# Side-chain edits in a minibinder for a phage head-tail connector protein

The target is the phage gp6-like head-tail connector protein from Clostridium botulinum, possibly a single domain of it.

Target sequence: MNTEKLEVLVNNIIENEYYHLKDNSFENIVTEPVDIILKKLIEKLPKHKDILFELDDAIGEVISNLAIFYFKKGVKTGTTNLKFLGDIKTI

Starting binder: MEDLIDRYDSLARQAMDFVDHPDDYDRDQAWEILFSLKRLRRRLRYYALRAKHQGDPDRYYIYRQYYRRARRLVRLLRRFIARLIA

Modelled complex:
């Protein structure tokens, strides 16, 4: 397996671990400020509900994209740091 | 799988109860039903993608179908809540 094929395999493993996360309480906290403002805007501007709900969907997509992006970066950074610590702790 | 589908079934029943008896719900409860369903829709999409990455087409198909149901129900609730506010 060459280096490129190994990197693809590792990236797929990292993405799979991201999709195993089950803590959705953080997602509620992250979206709450948007939910509050969206509710107020829909109540004040009901004629514009369609574009406001589209904005809400776009924000949700941005949150999802950023979360997986930084999860991957965190795993790769942590793997590099753990390798260093493992070398120090070698018997 | 059963936990997430059970949550969908429970929330969908609550949503339809709200549509059938809107006077039993205050405005904050109506919004919370919608927001809970939006979050569940996102989780259903997430688990569908996870099943796809795992090479599990049976689970992918099931979660994708529930995602489509949740998406349609979110659309329905958005219109219903907006009409009640108007």
């Amino acid at each position: 397996m060459n280096t490129e094929k190994l990197e693809v395999l590792v990236n797929n493993i990292i993405e799979n671990e991201y999709y195993h996360l089950k803590d959705n309480s953080f997602e509620n906290i992250v979206t709450e400020p948007v939910d509050i403002i969206l509710k107020k805007l829909i109540e004040k501007l009901p004629k514009h509900k369609d574009i406001l709900f589209e904005l809400d969907d776009a924000i949700g997509e941005v949150i999802s994209n950023l979360a997986i992006f930084y999860f991957k970066k965190g795993v790769k950074t942590g793997t590099t740091n753990l390798k260093f610590l493992g070398d120090i702790k070698t018997i | 799988m059963e936990d997430l589908i059970d949550r969908y079934d429970s929330l969908a029943r609550q949503a339809m109860d709200f549509v059938d008896h809107p006077d039993d719900y205050d405005r904050d409860q109506a919004w919370e039903i919608l927001f809970s369903l939006k979050r569940l829709r996102r989780r259903l999409r997430y688990y569908a993608l996870r099943a796809k990455h795992q090479g599990d087409p049976d689970r992918y198909y099931i979660y994708r179908q529930y995602y489509r149901r949740a998406r349609r129900l979110v659309r329905l609730l958005r219109r219903f809540i907006a009409r009640l506010i108007a």

All structures and outcomes here are model predictions, and none has been checked by experiment.

## 1. Arg78Asn

The starting binder, the first baseline, has no reliable pose, so its Arg78, in helix 3, has no assignable partners. A shorter, neutral asparagine is predicted to destabilize the complex. The variant also lacks a reliable pose and is dropped.

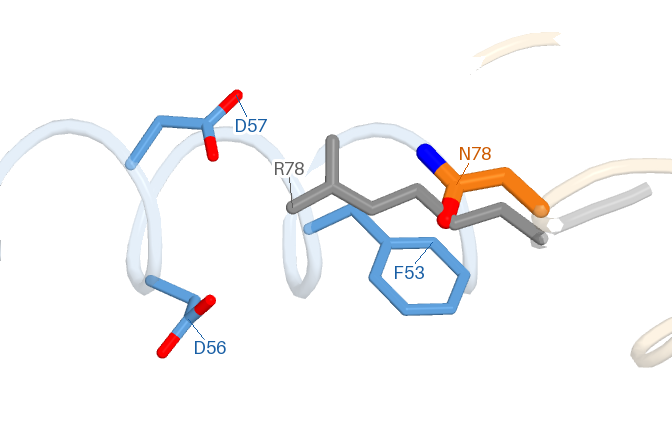
Arg78Asn with target Phe53, Asp56 and Asp57; close-ups show the old side chain in gray, the new in orange and target residues in blue. The close-ups each come from a single predicted structure, whose polar contacts are dashed; some don't hold up in repeat predictions, and the text doesn't count them.

## 2. Lys38Glu and Arg78Tyr

These edits reverse a charge in binder helix 2 and put an aromatic ring in helix 3. Together they are predicted to destabilize the complex. Placement remains uncertain, and neither is kept.

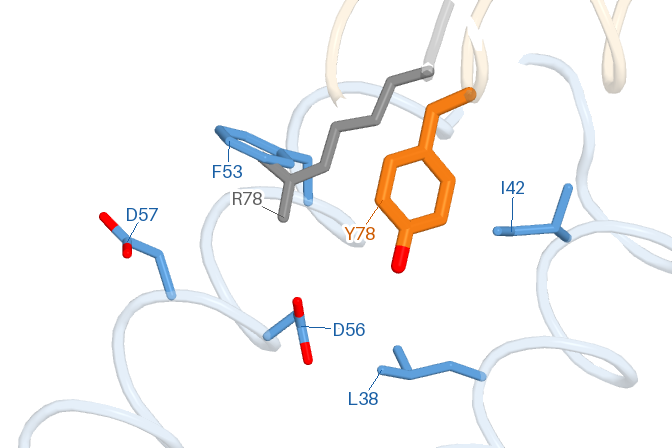
Arg78Tyr with target Leu38, Ile42, Phe53, Asp56 and Asp57.

## 3. Trp31Asp and Arg39Ser

Two large side chains in binder helix 2 become small and polar. The prediction is a less stable complex, with no trustworthy contacts to explain it. The baseline stands.

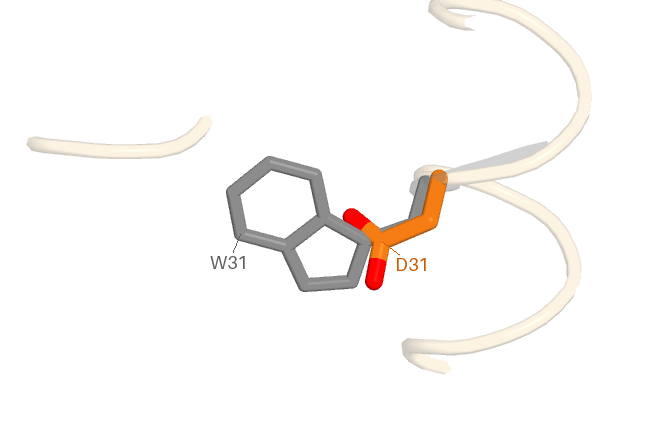
Trp31Asp, with the old binder laid onto the new pose and no target residue close enough to draw.

## 4. Trp31Gln and Arg42Lys

Binder Trp31 becomes an amide, while position 42, further along helix 2, keeps its positive charge. This pair is predicted to destabilize the complex, yields no dependable pose and is set aside.

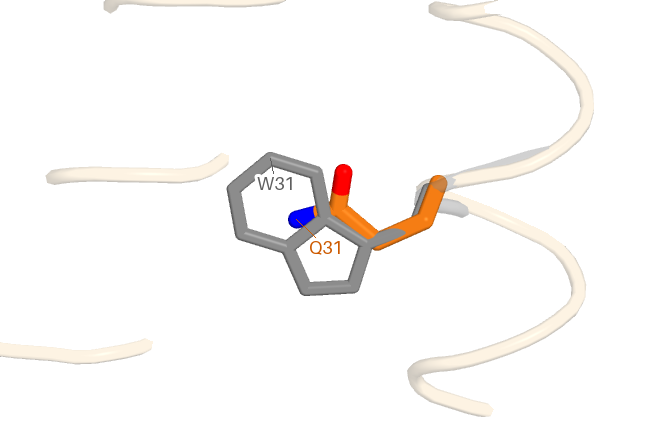
Trp31Gln, with the old binder laid onto the new pose and no target residue within drawing range.

## 5. Trp31Phe and Arg45Gln

Here binder position 31 stays aromatic, and Arg45 in the same helix loses its charge. Predicted stability falls. With the pose unresolved, neither edit can be singled out, and both are discarded.

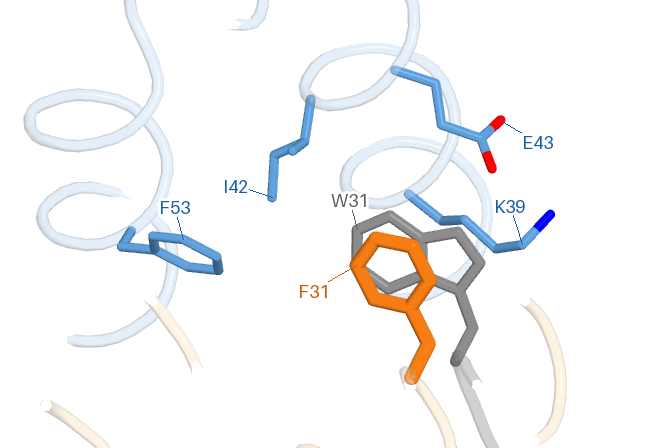
Trp31Phe with target Lys39, Ile42, Glu43 and Phe53.

## 6. Phe35Gln and Arg50Ala

Binder helix 2 trades a ring for an amide and an arginine for alanine. The model predicts a destabilized complex and cannot place the binder with confidence. The baseline is unchanged.

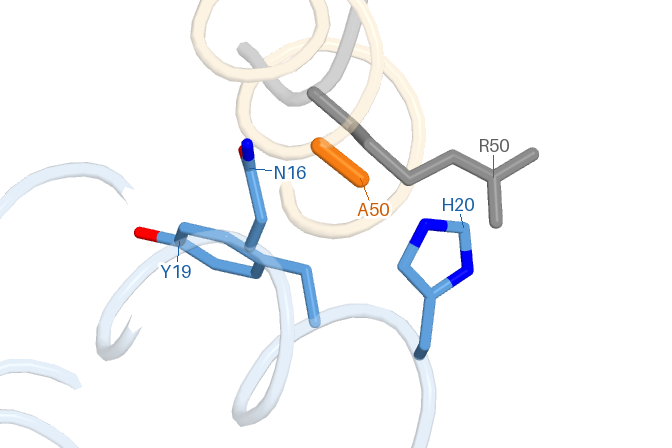
Arg50Ala with target Asn16, Tyr19 and His20.

## 7. Phe35Asn and Ala82Glu

Binder Phe35 becomes a short amide, and helix 3 gains an acid at position 82. The combination is predicted to destabilize the complex. No clear pose emerges, and it is not retained.

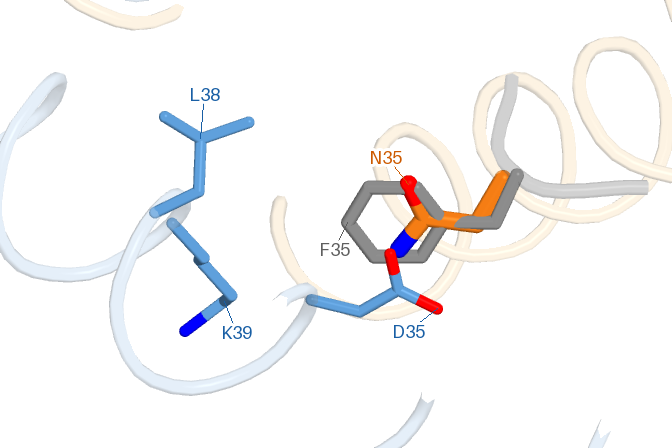
Phe35Asn with target Asp35, Leu38 and Lys39.

## 8. His53Tyr

Binder His53, in helix 2, has no assignable partners in the baseline. Tyrosine is predicted to stabilize the complex greatly, and this variant becomes the baseline.

The binder now has a confident pose, with Tyr53 against target Phe71 and Lys72. The larger, less polar ring probably covers the phenylalanine and the lysine's hydrocarbon stem better than histidine can, anchoring this end of the helix.

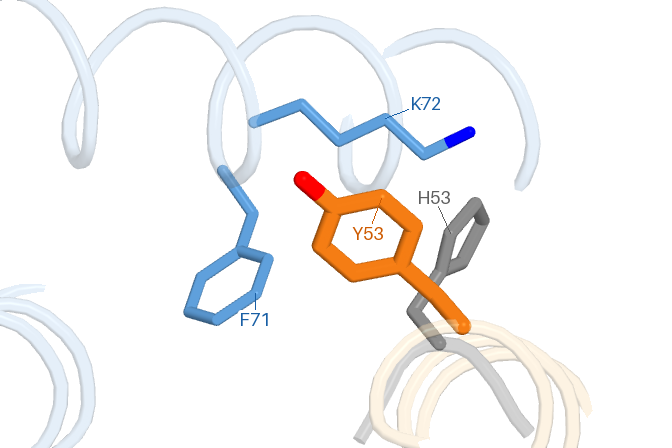
His53Tyr with target Phe71 and Lys72, the old binder laid onto the new pose.

## 9. Arg27Trp and Gln54Leu

At opposite ends of binder helix 2, Arg27 grazes target Glu43 and Gln54 brushes target Phe71. The edits leave predicted stability essentially unchanged and are not adopted.

Trp27 hydrogen-bonds to target Glu43, Leu54 rests against target Asn11, Glu15 and Phe71, and binder Arg42 gains a hydrogen bond to the backbone of target Glu27. However, binder Trp31 and Ile85 lose their contacts with Glu43, so gains and losses may cancel.

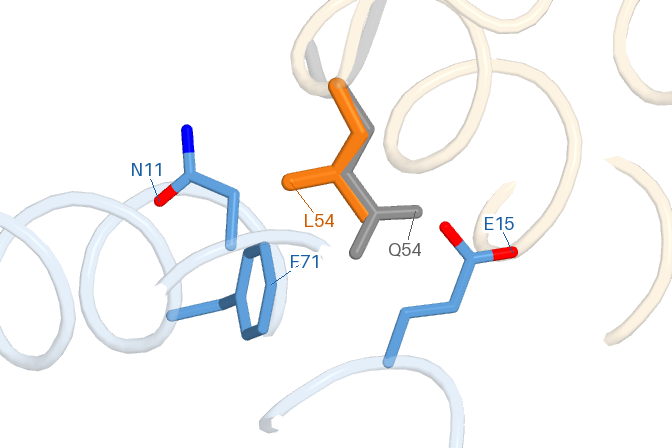
Gln54Leu with target Asn11, Glu15 and Phe71, the old binder laid onto the new pose.

## 10. Ser36Asn

Binder Ser36, in helix 2, makes no lasting contact with the target. Asparagine is predicted to have little effect on the complex. It finds no partner either, as might be expected of a polar swap outside the interface, and serine stays.

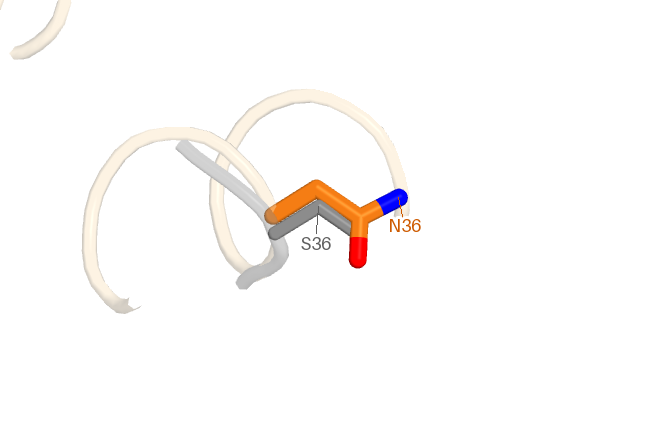
Ser36Asn, with no target residue near enough to draw.

## 11. Arg50Leu

Binder Arg50, in helix 2, lies against target Phe71. Leucine is predicted to destabilize the complex severely, and the edit is rejected.

The confident pose is lost, leaving no new contacts to interpret. Arginine's reach or charge may help position this particular baseline.

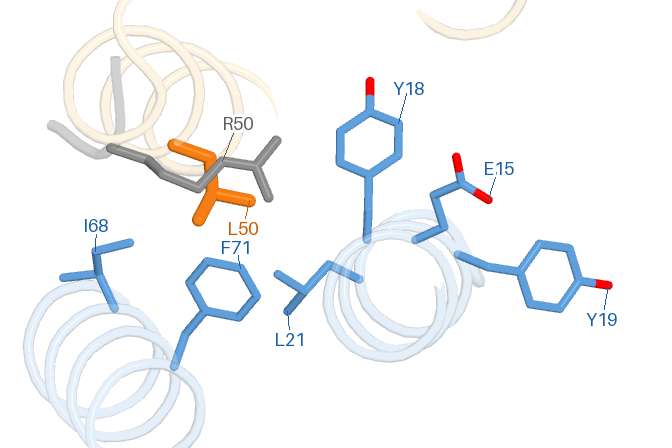
Arg50Leu with target Glu15, Tyr18, Tyr19, Leu21, Ile68 and Phe71.

## 12. Leu37Met and Arg42Ile

In binder helix 2, Leu37 has no steady target partner. Arg42 touches target Glu27, Gly60 and Ile63, forms a salt bridge with Glu27 and hydrogen-bonds through its backbone to target Ser64. A large stabilization of the complex is predicted, and both edits enter the baseline.

Met37 stays out of contact. Ile42 gives up Glu27 but keeps the other interactions. Binder Phe35, Lys38 and Arg39 now pack against target Lys39, Thr31 and Glu27, respectively. A compact hydrophobic side chain may fit the surface at Gly60 and Ile63 better, letting the helix settle closer, although neither edit is tested alone.

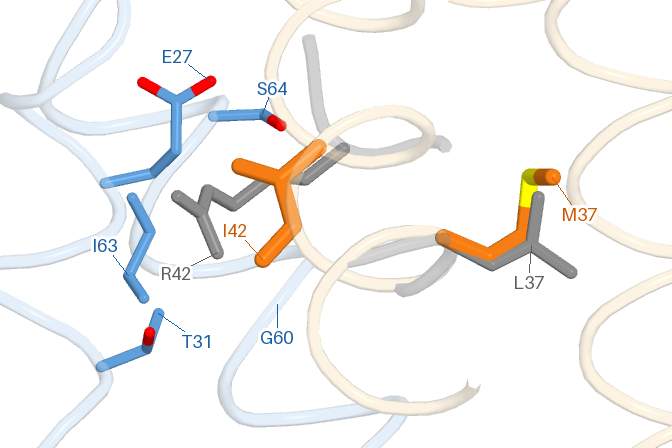
Arg42Ile and Leu37Met with target Glu27, Thr31, Gly60, Ile63 and Ser64.

## 13. Lys38Arg and Arg50Leu

Binder Lys38 lies against target Thr31 and Asp56 and forms salt bridges with target Asp35 and Asp56. Binder Arg50 now touches target Leu21 and Phe71. The pair is predicted to stabilize the complex and is carried forward.

Arg38 preserves the lysine's contacts and adds a hydrogen bond to Thr31, consistent with its broader array of donors. Leu50 nestles among target Glu17, Tyr18, Ile68 and Phe71, a largely nonpolar patch. Binder Tyr46 gains packing and a hydrogen bond with Glu17, and binder Tyr47 bonds to the backbone of Tyr18, while binder Arg43 loses its bond to the backbone of target Asp23.

Arg50Leu alone had the opposite outcome in variant 11. Leucine may suit this patch only once Met37, Ile42 or Arg38 helps seat the helix, and its own contribution here is unresolved.

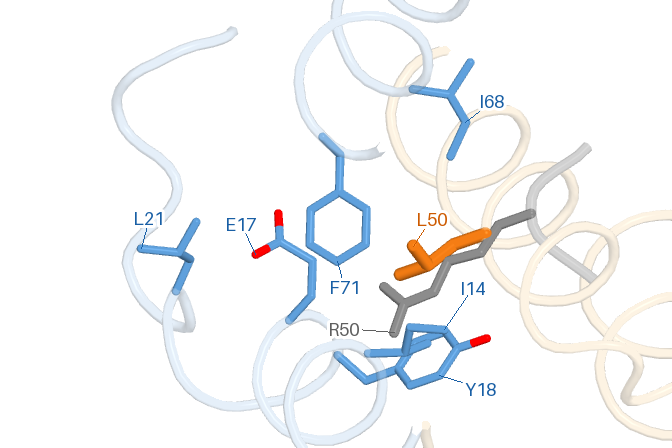
Arg50Leu with target Ile14, Glu17, Tyr18, Leu21, Ile68 and Phe71.

## 14. Phe35Leu

Binder Phe35 rests on target Asp35 and Lys39. With leucine, the complex is predicted to be about as stable, and phenylalanine remains.

Leu35 touches the same residues, though binder Asp28 loses its salt bridge to Lys39. Nonpolar bulk seems sufficient here, with or without a ring.

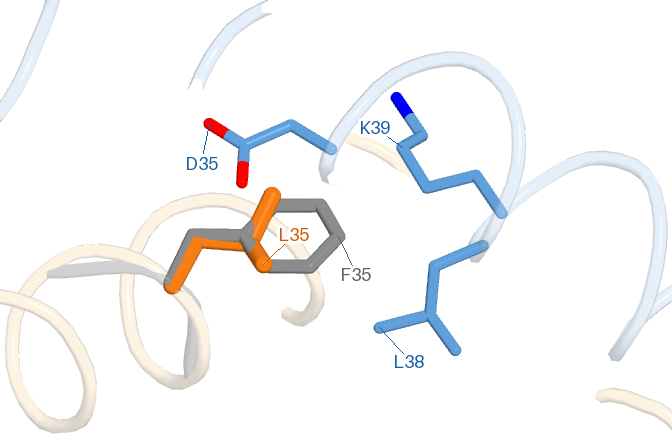
Phe35Leu with target Asp35, Leu38 and Lys39.

## 15. Trp31Lys and Tyr63Ser

Binder Trp31 packs against target Lys39, Ile42 and Phe53 and hydrogen-bonds to target Glu43. Binder Tyr63, in helix 3, leans on target Tyr18. These edits are predicted to destabilize the complex sharply and are discarded.

No reliable pose survives. Removing both rings probably strips packing from either end of the interface, and Lys31 may be repelled by target Lys39. Their separate effects are unknown.

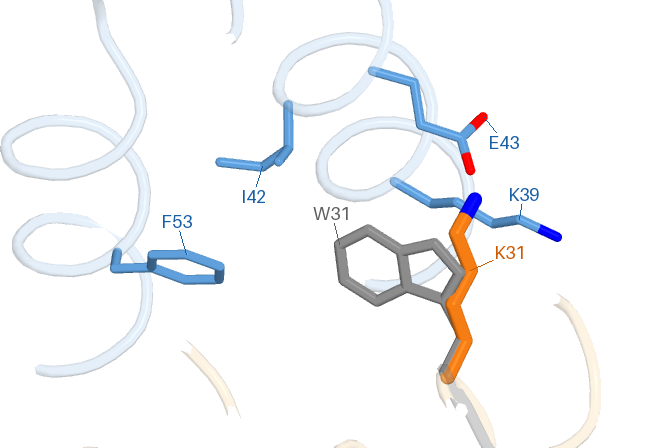
Trp31Lys with target Lys39, Ile42, Glu43 and Phe53, the variant laid onto the earlier design's pose.

## 16. Asp28Gln

Binder Asp28, early in helix 2, forms a salt bridge with target Lys39. Glutamine neither stabilizes nor destabilizes the predicted complex appreciably, so the baseline holds.

Gln28 hydrogen-bonds to the same lysine, and binder Arg39 gains a hydrogen bond to target Asn28. A neutral acceptor appears to serve about as well as a charge.

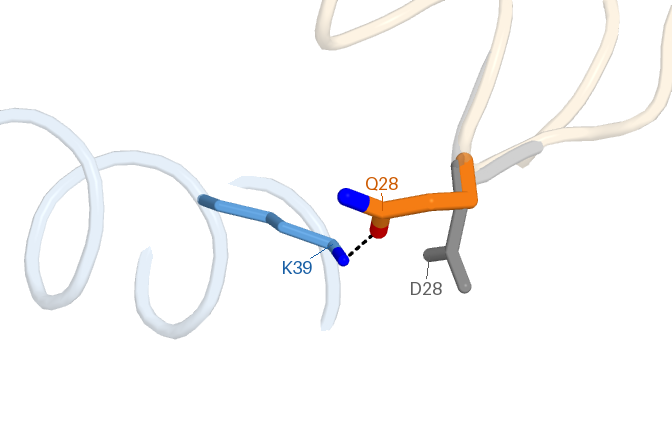
Asp28Gln with target Lys39.

## What the predictions favor

The best design is variant 13, which carries Leu37Met, Lys38Arg, Arg42Ile, Arg50Leu and His53Tyr. It is predicted to form a far more stable complex than the starting binder.

Final binder: MEDLIDRYDSLARQAMDFVDHPDDYDRDQAWEILFSMRRLRIRLRYYALLAKYQGDPDRYYIYRQYYRRARRLVRLLRRFIARLIA

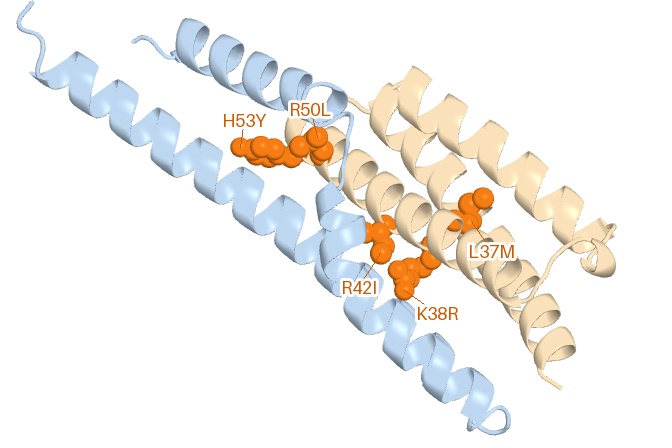
The whole final complex, with the target pale blue, the binder pale orange and side chains that differ from the start as orange spheres.

Binder helix 2 carries most of the modelled interface. At one end, the predictions favor tyrosine at position 53 against target Ile14, Phe71 and Lys72, the only gain traced to a single edit. Binder Tyr46, Tyr47, Leu49, Leu50 and Tyr63 extend this packing around target Tyr18 and Ile68. In the middle, the favored design sets a compact hydrophobic residue at position 42 against target Gly60 and Ile63. At the other end, binder Trp31 covers target Ile42 and Phe53.

The target's acidic residues are met by positive charges: binder Arg38, Arg39, Arg41 and Arg78 pair with the cluster of Asp35, Asp56 and Asp57, while binder Arg43 and Arg59 pair with target Glu27 and Glu15. Binder positions 28, 35 and 36 tolerate the modest swaps tried.

The predictions argue against replacing binder Trp31 and Tyr63 together with nonaromatic polar residues, and against introducing Leu50 without the accompanying edits in helix 2. Negative charge facing the target's aspartate cluster also seems unwise, though that is an inference from the modelled contacts.